The target was a SigE family RNA polymerase sigma factor from Actinomycetes.

Target sequence: MRGSAHRTEEIEEFMRTVSPSLFRAALLVCGDHHLAEDLVQTTLGKVFVSWRRVRKADHPPAYVRAMLMRTYLSYVRLHRTYEKPVGELPEQVSGARDPALRLTLMNALAQLPPRDRAVVVLRYWEDRSVAQTAAELGLSEGNVRIRSMRALKILRGTLAGQHDILTGK

Starting minibinder sequence: MDEFFVKIFLSDDNDEDLNPKNVKMTFILYDKYMKNPNPSEELLERLRKKLKKGYKRFGKDDPRIKEEYKKYLQ

A model of the two together, with the target as the first chain:
């Protein structure tokens, strides 16, 4: 009762708890809903196999999102022609959110190099420090800072250039 | 998503970005982010500080900034 059944329930509850945020992070880096789903499925499979390591992490949800980013970067290295996809997102997302704002941000993220994109998502979506981001992606802290600075300049410029879209309706 | 947008926008405390368009964007983000079901008070305070800077610099010379700042105060 406590041993094996408890562990299974714990894993399932964890996966259920992190999946929505994991998917949002995946969508930010992939730009394509189908690829984001595949990335999440792959990452959750790794969580299942490595549960003891995940469970013992200082911040298990953050650890898993770092696994997602490494999985993404491995995918991109193997499938380099897949860098175009923002126009593939469905427009029928219901909700109180501003669809124009989300589309603007997704377009801006898609213009970043994949590693820069992963850095920005870890730093500012996942609130990882420069040191944590560097360790998790296998980069130096200086490299993380440079990539962040460059990427943020592009993102802020894109947002400012889209002012009319963000205010227009 | 609004929180990420706000974090990106606030990620560089550079006074060179302080211009009327940037101030207007700060108001837009503040208004949208306040409506978030669970907004970060830290981010709201950082947006408020940025609004205060913009009002101090431009509020007398730009009626839209002055009008938007009144909404923020109330």
């Amino acid at each position: 009762m406590r041993g094996s059944a408890h562990r299974t329930e714990e894993i399932e509850e964890f996966m259920r708890t992190v999946s929505p945020s994991l998917f949002r992070a995946a969508l930010l880096v992939c730009g394509d809903h189908h690829l984001a789903e595949d990335l999440v499925q792959t990452t959750l499979g790794k969580v299942f196999v490595s549960w003891r390591r995940v469970r013992k992490a200082d911040h298990p949800p953050a650890y898993v999102r770092a696994m997602l980013m490494r999985t993404y970067l491995s995918y991109v290295r193997l499938h380099r022609t897949y860098e175009k996809p923002v126009g593939e997102l469905p427009e029928q997302v219901s909700g109180a959110r501003d669809p124009a704002l989300r589309l603007t941000l997704m377009n801006a993220l898609a213009q970043l190099p994949p590693r820069d994109r992963a850095v920005v998502v870890l730093r500012y979506w996942e609130d990882r420090s420069v040191a944590q981001t560097a360790a998790e992606l296998g980069l130096s802290e200086g490299n993380v800072r440079i990539r962040s600075m460059r990427a943020l300049k592009i993102l802020r410029g894109t947002l400012a250039g889209q002012h009319d879209i963000l205010t227009g309706k | 998503m609004d929180e990420f947008f706000v974090k990106i926008f606030l990620s560089d405390d550079n006074d060179e970005d302080l211009n009327p368009k940037n101030v207007k964007m700060t108001f837009i983000l503040y208004d949208k982010y306040m409506k978030n079901p669970n907004p970060s008070e830290e981010l709201l305070e950082r947006l408020r500080k940025k609004l205060k800077k913009g009002y101090k610099r431009f509020g007398k010379d730009d009626p839209r900034i002055k009008e938007e700042y009144k909404k923020y105060l109330q």

All structures and binding effects described here were predicted by computation, and none was measured.

The first candidate carried aspartate in place of Glu16, in a binder loop, and predicted binding was essentially unchanged. The mutation shortened the side chain while keeping its negative charge. Neither version could be placed reliably on the target, so there were no contacts to compare, and the starting design remained the parent sequence.

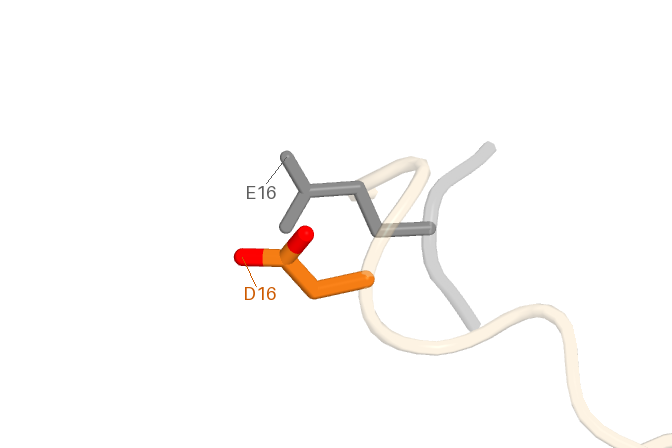
Aspartate (orange) in place of binder Glu16 (gray), with no target residue, otherwise shown in blue, near enough to be drawn. These views use one predicted model apiece and draw its polar contacts as dashes; the discussion ignores those that don't recur across predictions.

Tyrosine in place of Phe5, in the binder's first helix, had a neutral predicted effect. With or without the added hydroxyl on the ring, the binder's position on the target was uncertain. The mutation was not kept.

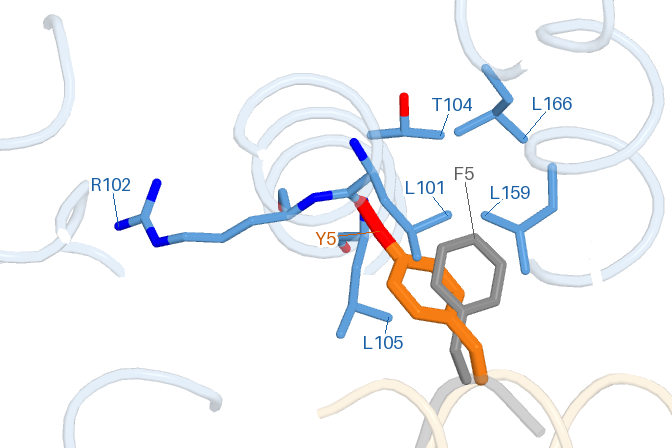
Tyrosine in place of binder Phe5, with target residues including Leu101, Leu105 and Leu159.

With leucine in place of Met25, in the second helix, the binder performed about like the parent sequence in silico. Exchanging a flexible hydrophobic side chain for a branched one still gave no well-defined complex, and methionine stayed.

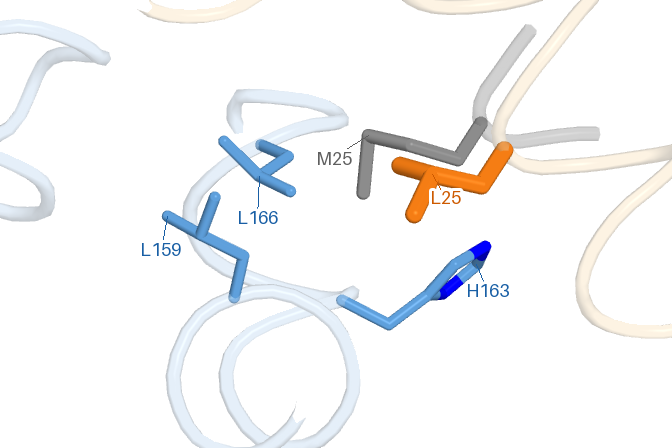
Leucine in place of binder Met25, with target Leu159, His163 and Leu166.

Phenylalanine in place of Ile28, also in the binder's second helix, was favored by the calculation. Where the parent sequence had no dependable binding mode, this candidate settled into one, with the new ring against target Leu166 and Thr167. The larger, flatter side chain may have reached a largely nonpolar surface that isoleucine covered poorly. This candidate became the parent sequence.

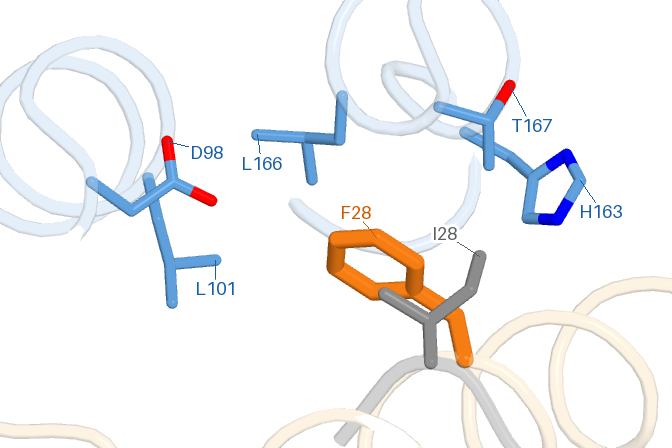
Phenylalanine in place of binder Ile28, with target residues including Leu101, Leu166 and Thr167.

The next candidate had aspartate in place of Ser11, in the loop after the binder's first helix, and its predicted binding was stronger. Serine had only grazed target Tyr124, Leu152 and Arg156. Aspartate hydrogen-bonded to Tyr124, rested against Leu152 and made a backbone hydrogen bond with Arg156. Elsewhere, binder Met1, Met25 and Phe28 gained packing against target Trp125, Leu159 and Leu101, respectively. A carboxylate is a good acceptor for a tyrosine hydroxyl, which may have helped seat the binder in this background. The mutation was carried forward.

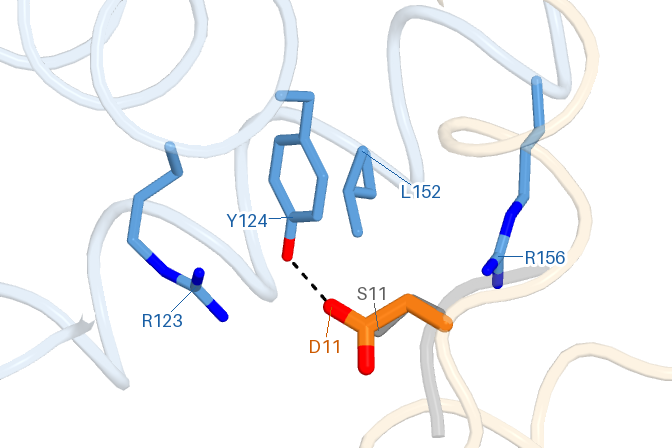
Aspartate in place of binder Ser11, with target Arg123, Tyr124, Leu152 and Arg156.

Glutamate in place of Arg64, in the binder's fourth helix, was expected to hurt. Arginine had made no lasting contact, whereas glutamate formed a salt bridge with target Lys169. However, binder Met1 lost its packing against target Trp125, and binder Asp17 lost its salt bridge with target Arg156. The new charge pair may have come at the expense of the fit elsewhere, and the parent sequence kept arginine.

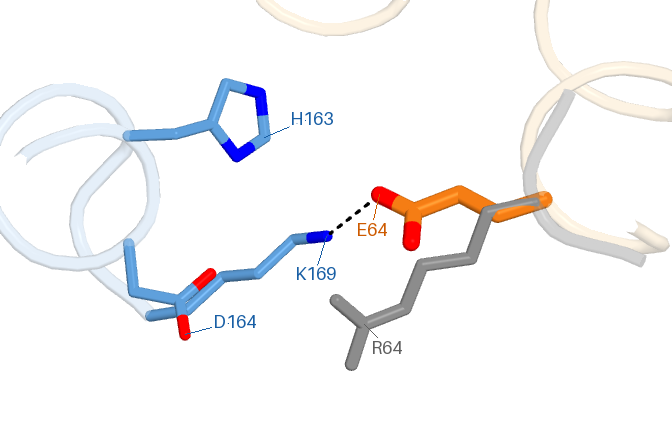
Glutamate in place of binder Arg64, with target His163, Asp164 and Lys169.

A candidate with isoleucine in place of Lys32, in the second helix, underperformed severely in silico. Lysine had formed a salt bridge with target Asp98 and lain against target Leu101, a double role suited to a long hydrocarbon chain with a charged tip. Isoleucine offered neither that reach nor that charge, which plausibly explained why the binder no longer had a reliable placement. Lysine was retained.

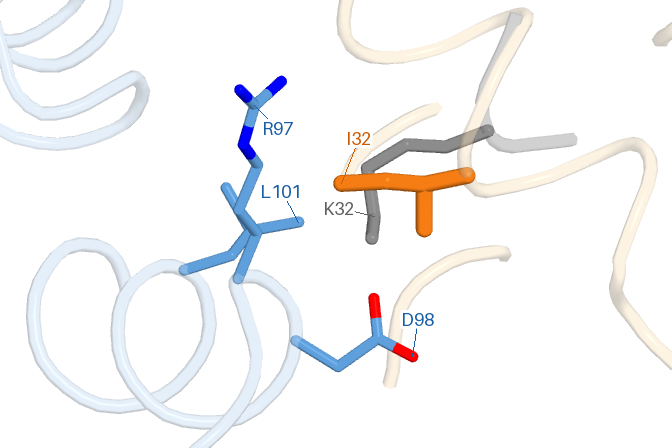
Isoleucine in place of binder Lys32, with target Arg97, Asp98 and Leu101.

For tyrosine in place of Phe9, in the binder's first helix, the predicted effect was strongly negative. Phenylalanine had packed against target Arg156 and Leu159, but tyrosine yielded no convincing complex. Since the two differ only by a hydroxyl, the site probably lacked either room or a hydrogen-bonding partner for that group. The mutation was discarded.

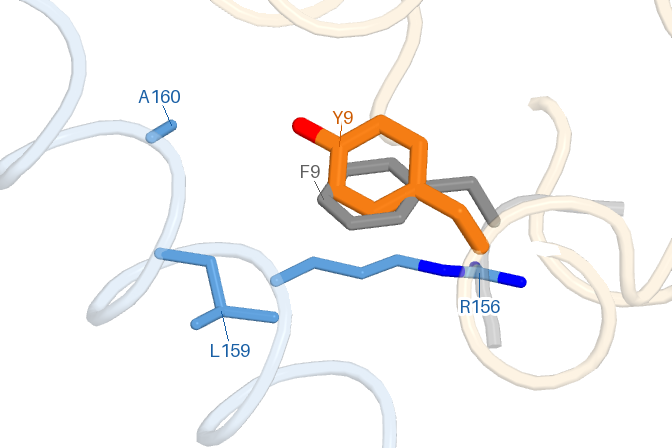
Tyrosine in place of binder Phe9, with target Arg156, Leu159 and Ala160.

Isoleucine in place of Asn22, in the binder's second helix, made little difference to predicted binding. Both side chains merely brushed target Arg156 and Ala160, so the added hydrophobic surface apparently found little to cover. Binder Asp17 lost its salt bridge with target Arg156 without an evident net cost. The parent sequence stayed as it was.

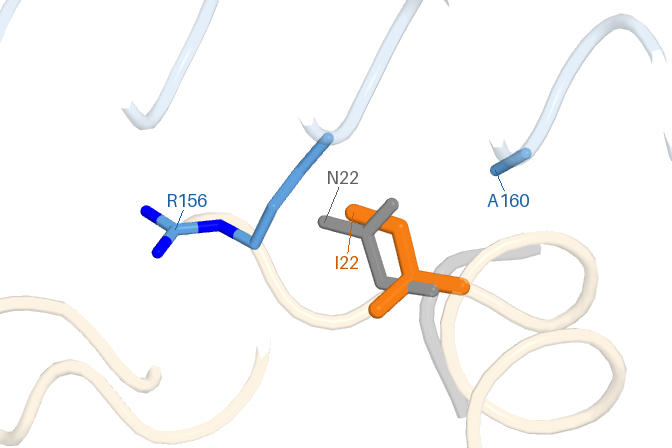
Isoleucine in place of binder Asn22, with target Arg156 and Ala160.

Aspartate in place of the binder's Phe28 was heavily disfavored by the calculation. The ring had lain against target Leu101 and Thr167, and without it the binding mode became uncertain again. A small carboxylate is costly to remove from water and covers little nonpolar surface. Together with the earlier isoleucine, this suggested that the position needed both bulk and hydrophobicity, perhaps a ring specifically. Phenylalanine remained.

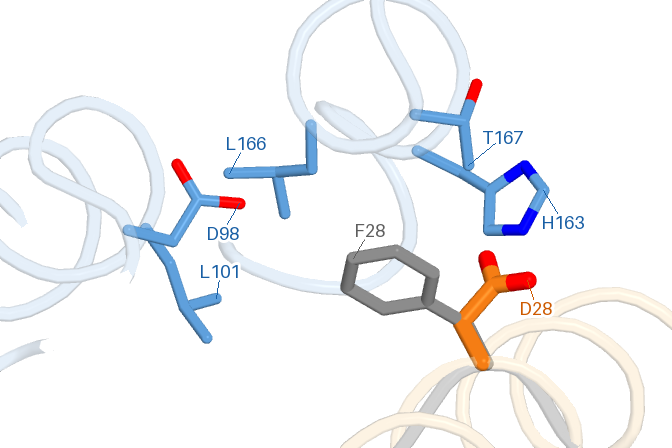
Aspartate in place of binder Phe28, laid onto the parent sequence's pose, with target residues including Leu101, Leu166 and Thr167.

With valine in place of Phe5, the binder outperformed the parent sequence in silico. Phenylalanine had contacted target Leu101, Leu105 and Leu159, while valine kept only Leu101 and Leu105. Packing was also lost between binder Met1 and target Trp125, and between binder Phe28 and target Leu101. The contacts therefore did not explain the gain, although a compact hydrophobic side chain may have fitted more easily among the leucines. Valine entered the parent sequence.

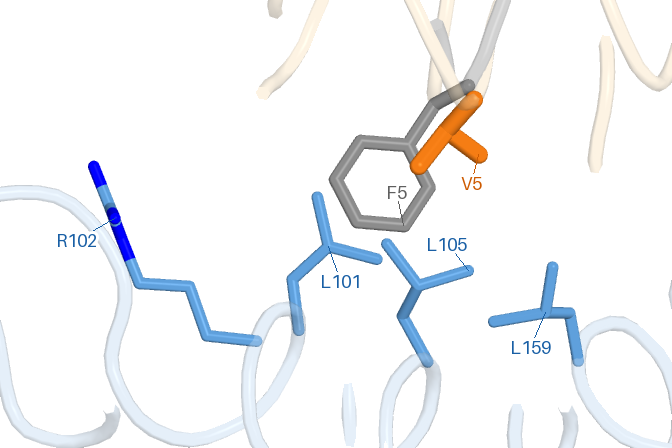
Valine in place of binder Phe5, with target Leu101, Arg102, Leu105 and Leu159.

One candidate combined serine in place of Asp11 with aspartate in place of Asn22, and its predicted binding was much weaker. Serine stayed against target Leu152 but gave up aspartate's contacts with target Tyr124 and Arg156. Binder position 22 still only skimmed target Arg156 and Ala160. That arginine also lost its backbone hydrogen bond with binder Ile8 and its salt bridge with binder Asp17. Loosening around it may have caused the decline, but neither mutation could be blamed alone, and the pair was rejected.

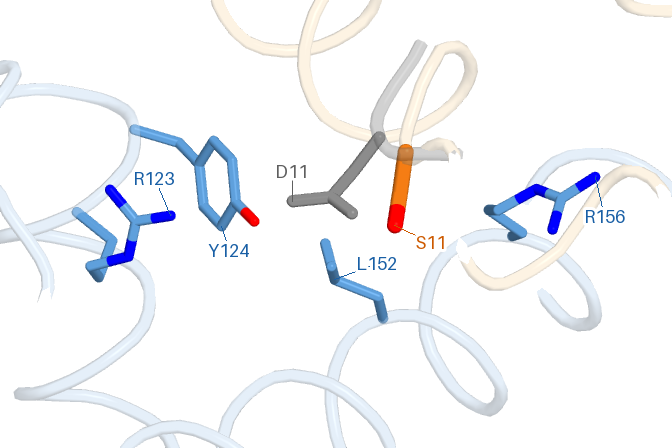
Serine in place of binder Asp11, with target Arg123, Tyr124, Leu152 and Arg156.

Another candidate paired lysine in place of Glu16 with isoleucine in place of Asn22, and the predicted effect was positive. Binder position 16 made no persistent contact before or after, and position 22 remained at the fringe of target Arg156 and Ala160. A potentially repulsive approach of binder Lys50 to target Arg156 disappeared, while another arose between binder Glu3 and target Asp127. These contacts offered no clear explanation. Isoleucine alone had been neutral in an earlier background, but lysine was never tested alone, so the gain belonged to the pair. Both were carried forward.

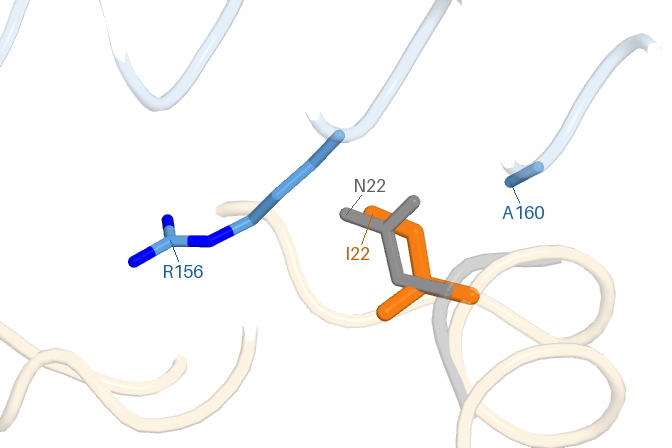
Isoleucine in place of binder Asn22, shown with target Arg156 and Ala160.

Aspartate in place of Phe4, in the binder's first helix, made predicted binding far weaker. The ring had nestled among target Leu28, Leu105, Val120, Tyr124 and Trp125. A short, charged side chain was presumably unable to fill this hydrophobic pocket, and no reliable complex remained. The parent sequence kept phenylalanine.

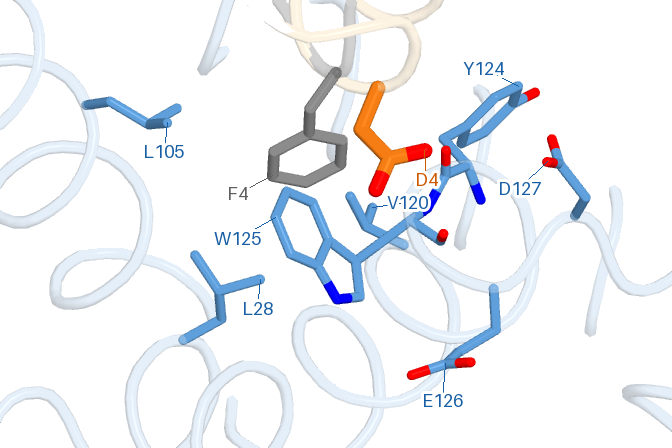
Aspartate in place of binder Phe4, laid onto the parent sequence's pose, with target residues including Leu28, Leu105, Val120, Tyr124 and Trp125.

Serine in place of the binder's Asp11, now as a single mutation, was expected to help. Aspartate had hydrogen-bonded to target Tyr124 and touched target Leu152; serine instead packed against Tyr124 and made a backbone hydrogen bond with target Arg156. Binder Asp17 gained a salt bridge with target Lys153, binder Ile22 settled against target Arg156, and binder Glu3 no longer lay close to target Asp127. Because aspartate had been preferred earlier, the better residue here seemed to depend on the surrounding sequence. The result also cast suspicion on binder Asp22 in the rejected pair, though the backgrounds differed. Serine returned to the parent sequence.

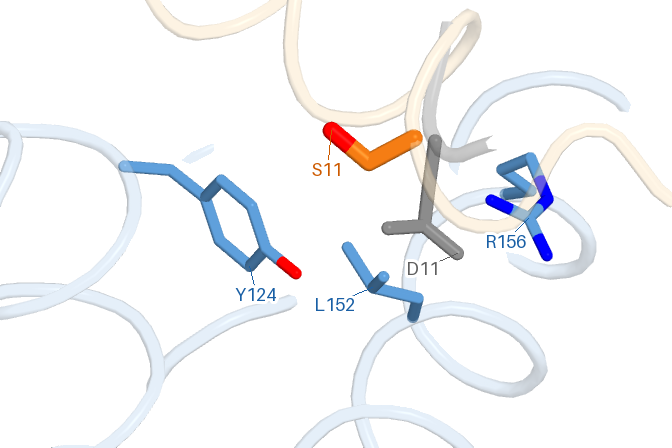
Serine in place of binder Asp11, with target Tyr124, Leu152 and Arg156.

The calculation was indifferent to leucine in place of Asp2, in the binder's first helix. A salt bridge with target Arg97 gave way to a glancing contact with target Leu101. Binder Asp12 gained packing against target Leu152, while binder Lys32 lost both its packing against target Leu101 and its proximity to the like-charged Arg97. Gains and losses may have cancelled, and aspartate stayed.

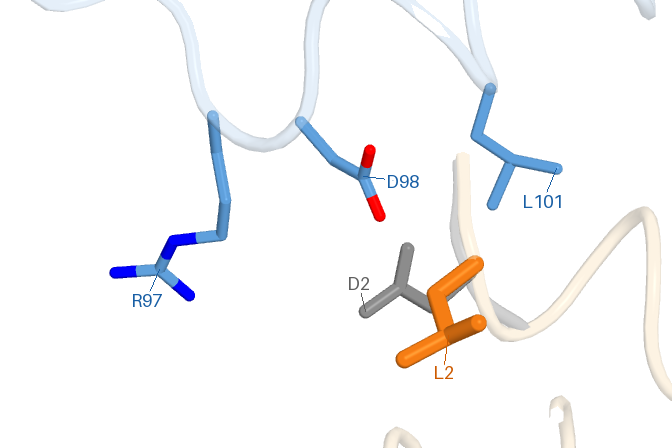
Leucine in place of binder Asp2, with target Arg97, Asp98 and Leu101.

Serine in place of Asp17, in a binder loop, underperformed in silico. Aspartate had formed a salt bridge with target Lys153, whereas serine only brushed target Arg156. Removing a negative charge beside these basic residues probably accounted for the decline, and the mutation was dropped.

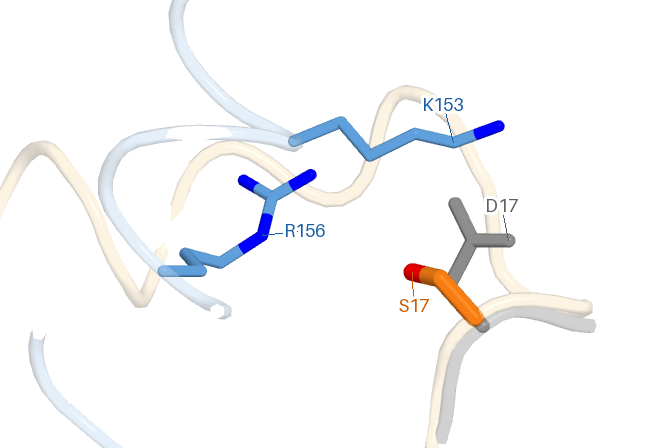
Serine in place of binder Asp17, with target Lys153 and Arg156.

The best design overall carried valine in place of Phe5, lysine in place of Glu16, isoleucine in place of Asn22 and phenylalanine in place of Ile28. It far outperformed the starting design in silico, with a confidently predicted interface.

Its sequence: MDEFVVKIFLSDDNDKDLNPKIVKMTFFLYDKYMKNPNPSEELLERLRKKLKKGYKRFGKDDPRIKEEYKKYLQ

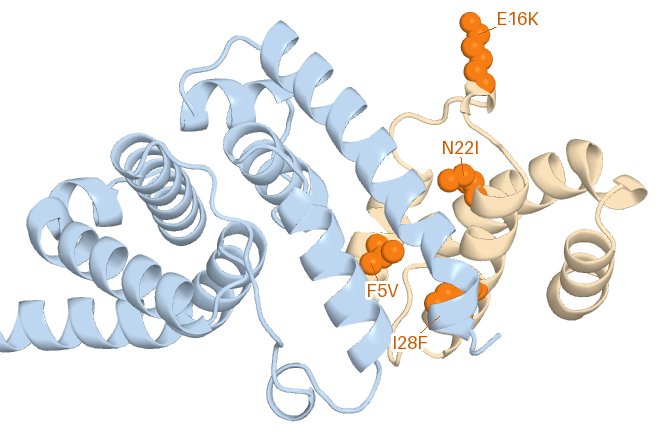
The whole final complex, with the target pale blue, the binder pale orange and side chains that differ from the start as orange spheres.

Against this target, the predictions favored a hydrophobic interface carried by the binder's first two helices. Binder Phe4 occupied the pocket around target Val120, Tyr124 and Trp125, binder Phe9 met target Arg156 and Leu159, and binder Phe28 covered target Leu166 and Thr167. At binder position 5, beside target Leu105, compact valine was preferred to phenylalanine. Around this core they favored complementary charges, with binder Lys32 at target Asp98 and binder Asp17 at target Lys153, along with the binder pair Lys16 and Ile22 and, in that background, Ser11. They argued against aspartate at binder positions 4 and 28, a ring hydroxyl at 9, loss of charge at 17 or 32, and glutamate at 64 despite its added salt bridge.